How does a small helical protein grip a surface that combines positively charged side chains, exposed loop backbone and a few nonpolar patches? Every charged or polar group it buries gives up water, and the new contact has to repay that cost. The surface here belongs to a putative restriction endonuclease domain-containing protein from Myxococcota, and the binder is an 80-residue minibinder that meets it mainly through two helices.

Target sequence: MSTEAHRQVHGRAHRDGRGRDPTFYPVEKKMGEDSLQTWIVELLRPLIERWYQELGRPRFVGADQFIYYQQFDPSKVVAPDVYVLPGVPPGRRVRSWKVWETGIAPSFALEVVSSDEPYKDYVDAPERYRELGVRELVIFDPDWERSRDRVRWQRYRRLKTRGFVRVETTNVDRIYARVLGCWLRVIGAGDAARVRLATGSEGEALFPTAAEAERAAREAERAAREAERAAKEAALERVAALEAQLASTASAKDKGPGAP

Starting binder: SREERERSARENRDDFAQYEDLAERYAAHPDDEFAEIVRRAVSDQLDELAADVRRIPDEEGERLLARARRLFAEAERARR

The predicted pose of the binder on its target:
């Protein structure tokens, strides 16, 4: 008898998730105490957002917000350090995300291991992200050499309806994030460690920051204007040379035998 | 490598299965505003699958991509 009630829970949330749910879903997160984690997120979040803009596929990229994945149970929650919501444009205000309203889980999430709860990031996070239904989770440990497990990068993928598995670990400076379509690459060391994006088959080309891209665009525009000016000057010189040739030819005809 | 190609093929199949579920949610979504978000998510994931198949081409991947495009068109018609 109770077995039938269990099955009913799985397939209904979409119709009843709107406006009639009395459950309180907090939107405020515990304040972070790890400034290195904050610095990594502050650089990476806008890089991922601009990466999608450069691809012509703009997406909302969030940080440190609650994502609830089971209606009526606010304990079923994650707060990824960085996450990507497919279908949501950048600039849309998101205070928290309730997966059951759309059926959309984040496509990508990144967790930065903190010294305060390293065991939780390695054990609890993958299980919660499995229930969430994220397509790709990357766990980055900036202090991996001192950590118990000594693993710098872990990449989890959803491979089957039930399979959320760790598909890759590596201690080198970079890992390919398949869902993002680019590399995550560490720059710097210790407290100066930051995560950037990179392209190329080996992650050899750093994806520029907004400041770097703006500088490159200004330099490219200046070079293009100089090239255009030079081409215009060359064309004008060619025209002047042709006009001089025509005038010389016309003058020779006018000085023929009939001229005084 | 062979291992990288096999992993890519498995991931393509899993991504398509999730894409299929997402397309069904778009077609049947009860709220028009949320349905538009889901539609964009379907389109986003289709673009991702296309990029993945281009990066490591295989014949099954091409067939999955063709099916994904047909499913999106079907969901668009069902939504009308």
């Amino acid at each position: 008898m109770s077995t039938e009630a269990h099955r009913q829970v799985h397939g209904r949330a979409h119709r009843d998730g709107r406006g009639r749910d009395p459950t309180f879903y907090p939107v405020e997160k515990k304040m972070g105490e790890d400034s290195l984690q904050t610095w990594i997120v502050e650089l990476l979040r806008p890089l991922i957002e601009r990466w999608y803009q450069e691809l012509g596929r703009p997406r909302f990229v969030g940080a440190d917000q609650f994502i609830y994945y089971q209606q009526f149970d606010p304990s079923k929650v994650v707060a990824p350090d960085v996450y990507v919501l497919p279908g949501v444009p950048p600039g849309r205000r998101v205070r928290s995300w309730k997966v059951w309203e759309t059926g959309i889980a984040p496509s990508f999430a990144l967790e930065v291991v903190s010294s305060d709860e390293p065991y939780k990031d390695y054990v609890d996070a993958p299980e919660r992200y499995r229930e969430l239904g994220v397509r790709e989770l990357v766990i980055f440990d900036p202090d991996w050499e001192r950590s118990r497990d000594r693993v710098r990068w872990q990449r989890y993928r959803r491979l089957k309806t039930r399979g959320f598995v760790r598909v890759e670990t590596t201690n080198v400076d970079r890992i390919y994030a398949r869902v993002l379509g680019c590399w995550l690459r560490v720059i710097g060391a210790g407290d100066a460690a930051r995560v950037r994006l990179a392209t190329g088959s080996e992650g050899e080309a750093l994806f520029p920051t907004a400041a770097e891209a703006e500088r490159a665009a200004r330099e490219a525009e200046r070079a293009a204007r100089e090239a255009e000016r030079a081409a215009k000057e060359a064309a004008l010189e060619r025209v002047a040379a042709l006009e001089a040739q025509l005038a010389s030819t016309a003058s020779a005809k006018d000085k023929g035998p009939g001229a005084p | 490598s062979r291992e990288e190609r096999e992993r890519s093929a498995r991931e393509n199949r899993d991504d398509f299965a999730q894409y299929e579920d997402l397309a069904e949610r778009y077609a049947a979504h009860p709220d028009d505003e949320f349905a538009e978000i889901v539609r964009r998510a379907v389109s986003d994931q289709l673009d991702e699958l296309a990029a993945d198949v281009r990066r490591i081409p295989d014949e099954e991947g091409e067939r999955l991509l063709a099916r994904a495009r047909r499913l999106f068109a079907e969901a668009e018609r069902a939504r009308r």

Every structure and every effect on binding described here comes from computation, not experiment. Each mutant is built on the best design so far, called the template, and compared with it.

Problem: With A41P, is binding to the target tightened or loosened?

Solution: Greatly loosened, the prediction says. Ala41, in the binder's second helix, rests against the target's Pro86 and Ile104. With proline there, no reliable binding position emerges. Proline lacks a backbone NH and probably distorts the helix just where it meets the target.

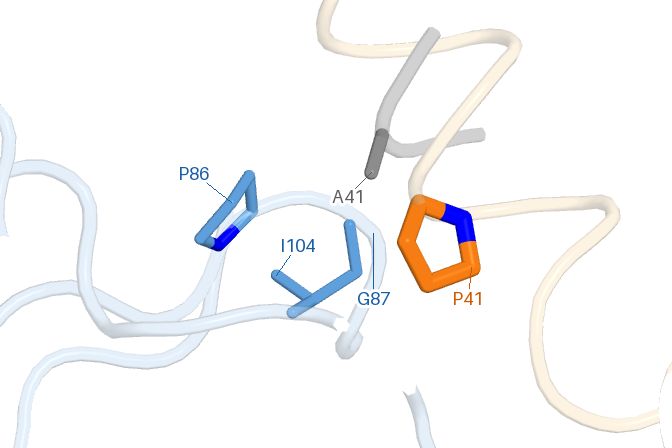
A41P near the target's Pro86, Gly87 and Ile104, with the old side chain gray, the new one orange and target residues blue. Dashes in these pictures mark polar contacts in a single prediction; the text counts only contacts that most of the models share.

Problem: Is the mutant with R25N and A41S worth synthesizing if the goal is tighter binding?

Solution: No, it is predicted to bind worse. In the first helix, Arg25 touches the target's Gly103 and hydrogen-bonds to its backbone, whereas asparagine bonds to the backbone of Thr102. Ser41 keeps alanine's contacts and adds a hydrogen bond to the Pro86 backbone, while the binder's Gln18 loses its bond to Arg158. The new bonds apparently do not repay the old, though neither swap can be blamed alone.

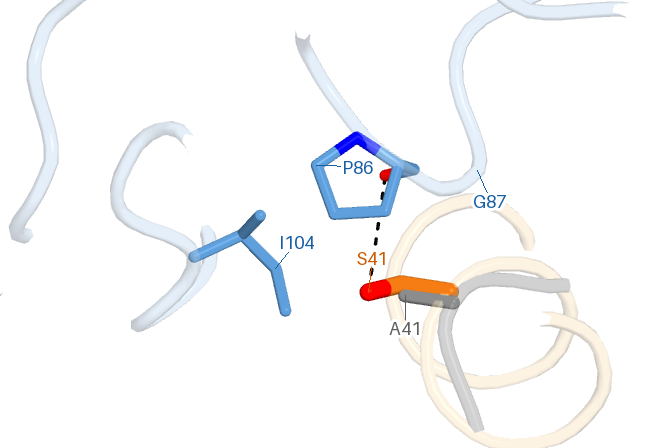
A41S beside the target's Pro86, Gly87 and Ile104.

Problem: A quick check on E11L with Q18H: gain, loss or wash?

Solution: A predicted gain. Both swaps lie in the first helix. Glu11 forms salt bridges with the target's Arg155 and Arg178; leucine gives these up but still lies against Arg178. His18 contacts Arg135 in place of glutamine's hydrogen bond to the Arg158 backbone. Arginine's hydrocarbon stem may suit leucine, and exposed salt bridges are often worth little, but the credit belongs to the pair. Both swaps enter the template.

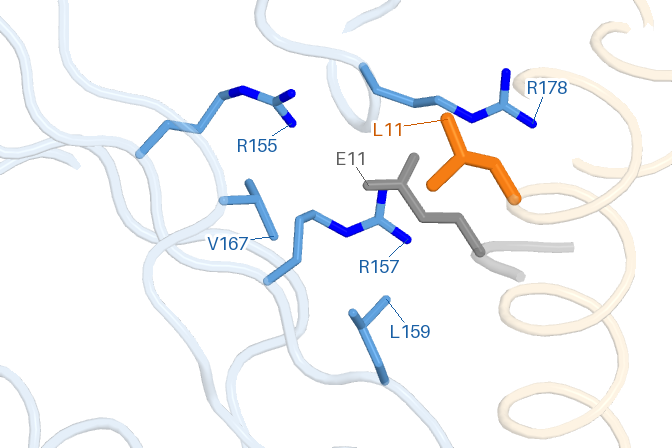
E11L among the target's Arg155, Arg157, Leu159, Val167 and Arg178.

Problem: Could V38R with D44Q weaken the interaction?

Solution: Yes, the model expects it to. In the second helix, Val38 touches the target's Thr102, and Asp44 forms a salt bridge with Arg59. Arg38 gains hydrogen bonds to the backbone of Glu101 and Thr102, while Gln44 still hydrogen-bonds to Arg59 but cannot pair charges with it. The binder shifts, and its Ala41 leaves Ile104. Added bulk, lost charge or both may be responsible.

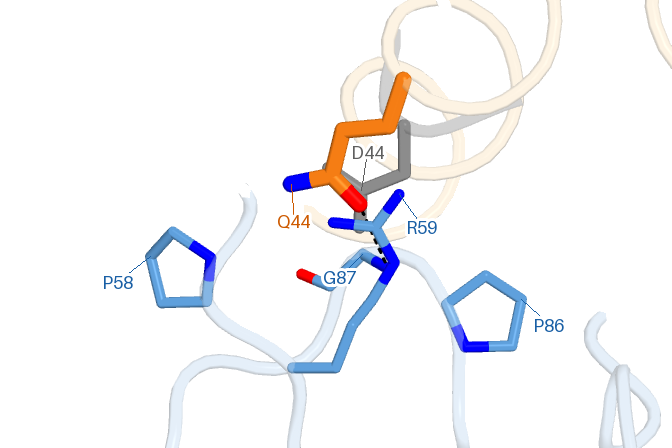
D44Q with the target's Pro58, Arg59, Pro86 and Gly87.

Problem: Does D52N tighten or loosen binding?

Solution: It tightens it, by the look of the model. Asp52, in the second helix, forms a salt bridge with the target's Arg178, and asparagine keeps only a neutral contact. Elsewhere, the binder's His18 and Asp21 engage Lys160, while its Glu48 loses a salt bridge to Arg59. Because the binder's Asp15 already pairs with Arg178, another acid may add little, though the contacts alone do not settle the reason. D52N joins the template.

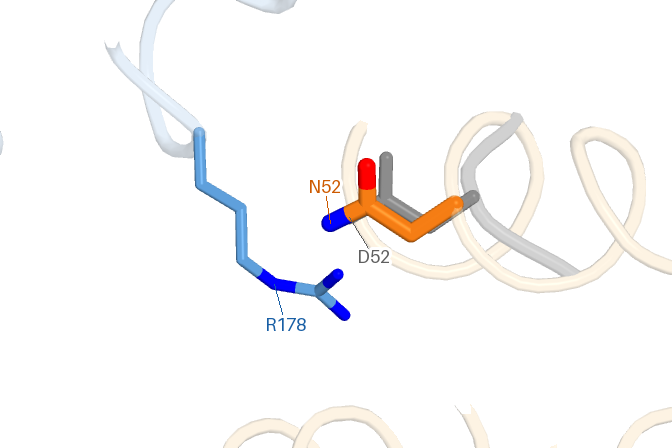
D52N next to the target's Arg178.

Problem: Is R40E worth making for a tighter grip?

Solution: No, weaker binding is predicted. Arg40, in the second helix, lies along the target's loop at Gly87 and Pro89. Glutamate reaches only Gly87, and the binder's Asp44 loses a backbone hydrogen bond with Arg59. An acid might seem apt for an arginine-rich target, but reach along this loop appears to matter more.

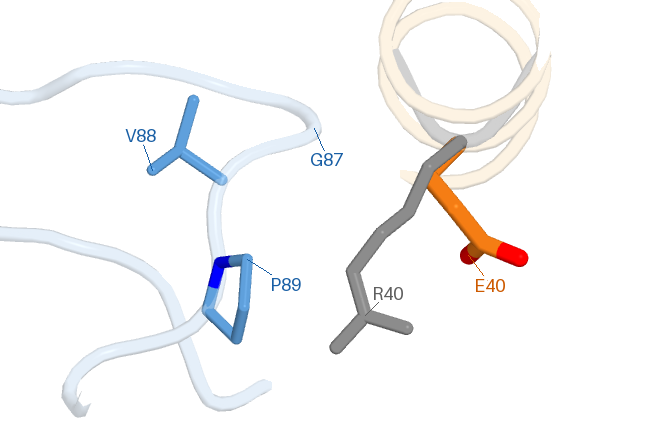
R40E by the target's Gly87, Val88 and Pro89.

Problem: D32Y together with R40Y: gain, loss or wash?

Solution: A computed loss. Position 32, in a binder loop, makes no lasting target contact as either aspartate or tyrosine. Tyr40 touches the target's Gly87 but, like glutamate, misses Pro89. This suggests that a rigid ring cannot replace arginine's long, flexible chain, although an indirect effect of D32Y remains possible.

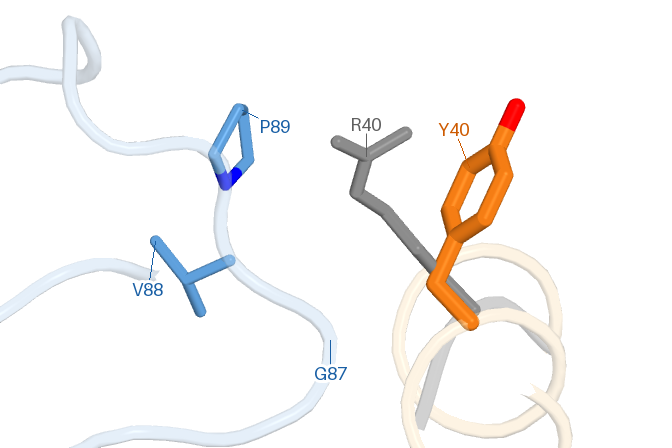
R40Y by the target's Gly87, Val88 and Pro89.

Problem: Could the combination of D15Q and R40T weaken binding?

Solution: Yes, and severely in the prediction, which no longer places the binder with any certainty. Asp15, in the first helix, forms salt bridges with the target's Arg135, Arg157 and Arg178, which neutral glutamine cannot do. Threonine also shortens the side chain that lies along Gly87 and Pro89. Leaving the arginine cluster without its acid is a plausible cause, but D15Q is not tested alone.

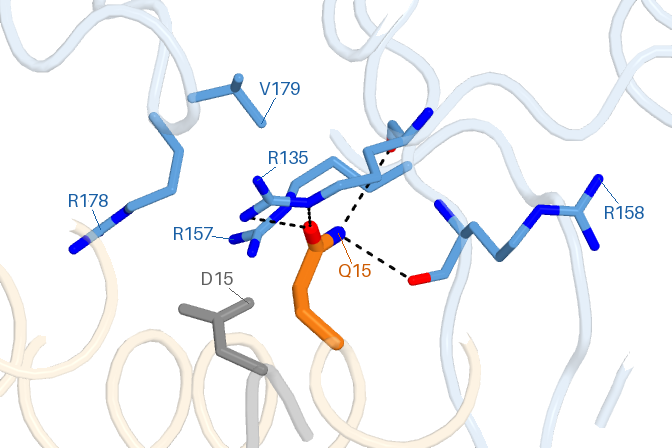
D15Q facing the target's Arg135, Arg157, Arg158, Arg178 and Val179.

Problem: With A41E, is binding tightened or loosened?

Solution: Loosened, according to the model. Alanine's contacts with the target's Pro86 and Ile104 vanish, and glutamate finds no stable partner. The binder shifts, gaining a salt bridge from its Arg7 to the target's Glu168 but losing the one from its Asp15 to Arg135. This nonpolar spot seems too snug for a long, charged side chain.

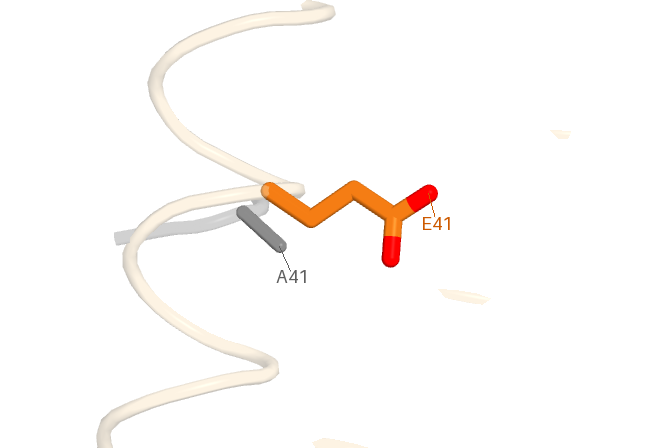
A41E, with the old binder overlaid on the new pose and no target residue near enough to draw.

Problem: If tighter binding is the aim, is D21W worth synthesizing?

Solution: Probably not; predicted binding is about unchanged. Asp21, in the first helix, trades its salt bridge with the target's Lys160 for a tryptophan contact with Met1. The binder's His18 leaves Arg158 and Lys160 for Arg135, which also gains a hydrogen bond from the binder's Gln45. The changes seem to cancel, and the template keeps aspartate.

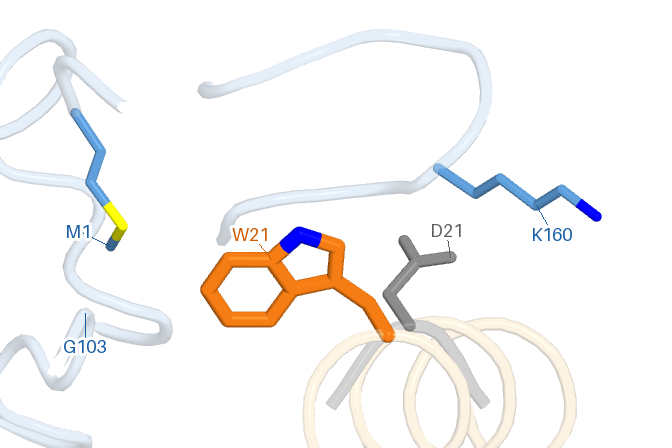
D21W with the target's Met1, Gly103 and Lys160.

Problem: A quick check on L11H: gain, loss or wash?

Solution: A loss, as modelled. Histidine keeps leucine's contact with the target's Arg178 and adds a hydrogen bond to Arg157. However, the binder's Asn12 loses its bond to Arg178, and its His18 lets go of Arg158. A nonpolar side chain at position 11 may leave these neighbors better placed.

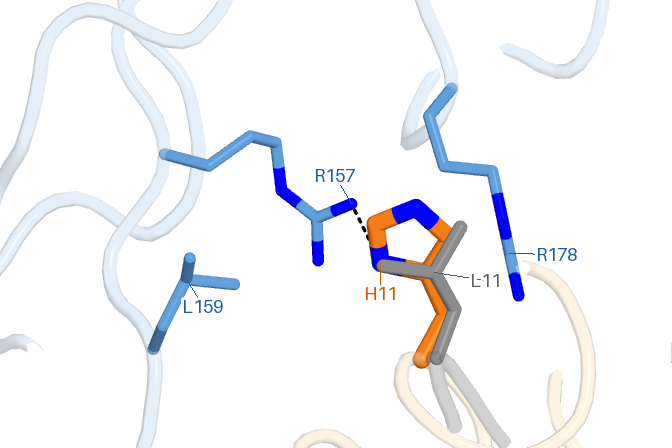
L11H near the target's Arg157, Leu159 and Arg178.

Problem: Could L22V with N52P weaken the interaction?

Solution: Yes, the predicted weakening is large. Leu22, in the first helix, only grazes the target's Ile104, and valine makes firmer contact with it. But Pro52 loses asparagine's contact with Arg178, and the binder adopts a different pose. Proline disrupting the second helix is the likelier cause, though the swaps are not separated.

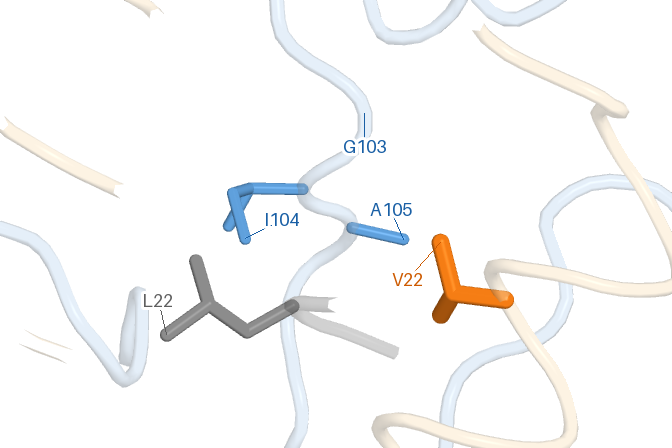
L22V near the target's Gly103, Ile104 and Ala105, with the old binder overlaid on the new pose.

Problem: Does E48R tighten or loosen binding?

Solution: It loosens it sharply in the prediction. Glu48, in the second helix, forms a salt bridge with the target's Arg135. Arginine replaces that attraction with a like charge, and the binder docks differently, with Arg48 against Pro58. The lost pairing, perhaps compounded by repulsion, would explain the move.

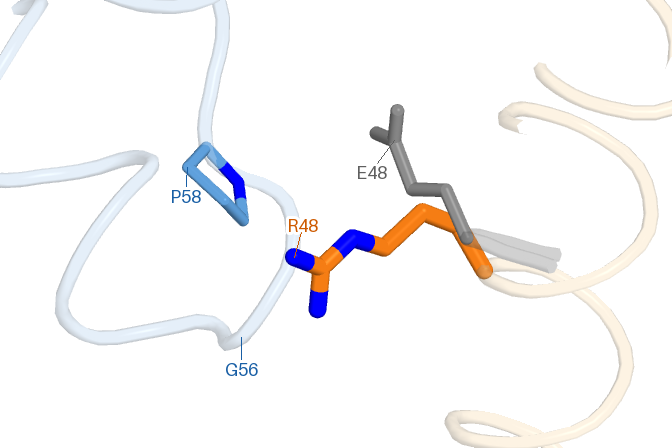
E48R with the target's Gly56 and Pro58, the old binder overlaid on the new pose.

Problem: Is D14F worth making for tighter binding?

Solution: No, it is expected to bind worse. Asp14, in the first helix, touches the target's Leu159 and Lys160 and hydrogen-bonds to the Lys160 backbone. Phenylalanine cannot make that bond with its ring and holds no lasting contact. The binder shifts, its Leu11 and Asn12 leaving Arg178 and its Asp15 leaving Arg135, so Asp14 probably helps position this helix.

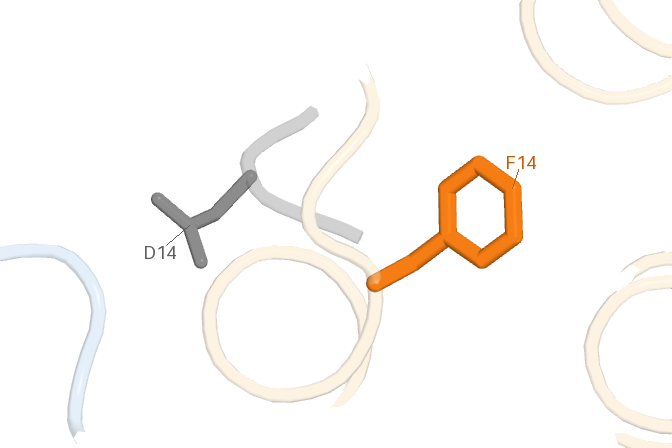
D14F, with the old binder overlaid on the new pose and no target residue within drawing distance.

Problem: E48W: gain, loss or wash?

Solution: A large predicted loss. Tryptophan leans on the target's Arg57 in place of glutamate's salt bridge with Arg135. The pose shifts, separating the binder's Asp21 from Lys160 and its Ala41 from Ile104. Since a neutral replacement fares badly just as a positive one does, repulsion cannot be the whole story: the acid itself, or its smaller size, seems to matter.

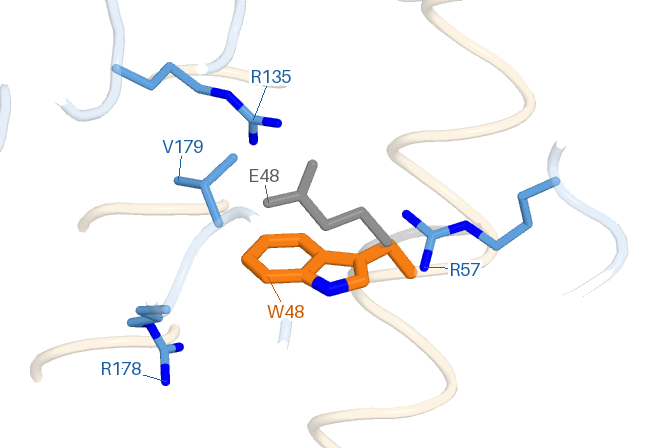
E48W among the target's Arg57, Arg135, Arg178 and Val179.

Problem: Could I37L weaken binding?

Solution: Yes, the prediction is that it does. Ile37, in the second helix, fits against the target's Gly87, Arg92 and Trp97. Leucine only brushes these and their neighbors, and the binder's Val38 loses contact with Thr102. The two side chains are isomers, so the position of the branch probably decides the fit.

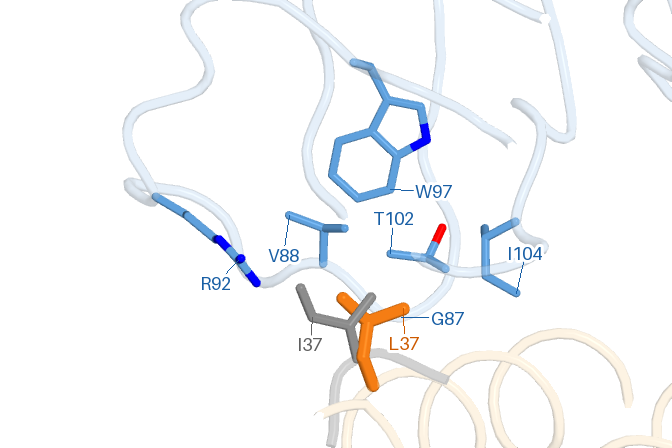
I37L amid the target's Gly87, Val88, Arg92, Trp97, Thr102 and Ile104.

The best design overall carries E11L, Q18H and D52N. Its interface is modelled with confidence, and it is predicted to bind far better than the starting binder.

Final binder: SREERERSARLNRDDFAHYEDLAERYAAHPDDEFAEIVRRAVSDQLDELAANVRRIPDEEGERLLARARRLFAEAERARR

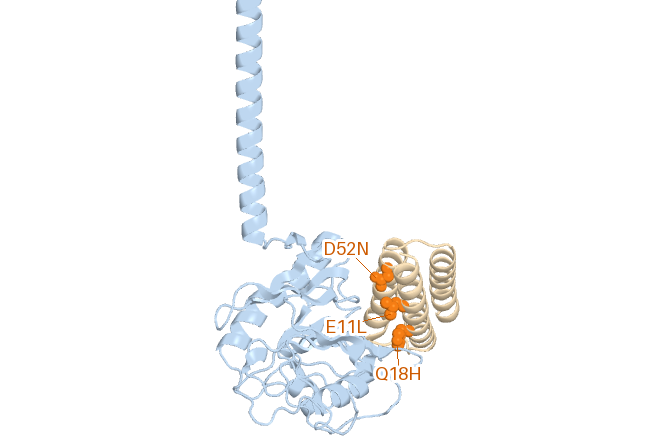
The final complex, with the target pale blue, the binder pale orange and side chains that differ from the start as orange spheres.

What does this target want from a binder? The predictions favor acids in particular places: Glu48 opposite the target's Arg135, and Asp14 at the Lys160 backbone. They also support Asp15 in the arginine cluster and Asp44 at Arg59, although those two are changed only alongside other swaps. Not every salt bridge earns its place. Near the target's Arg178, neutral Asn52 is preferred, as is Leu11 in company with His18, and the binder's Asp21 can give way to tryptophan with little predicted effect.

Along the target's loops, the predictions favor close fit: branched Ile37 against Trp97, long Arg40 along Gly87 and Pro89, and small Ala41 against Pro86 and Ile104. They argue against proline in the contacting helix, bulky replacements at positions 14, 41 and 48, and positive charge facing Arg135. A new hydrogen bond is no guarantee of better predicted binding, especially when its neighbors lose their hold.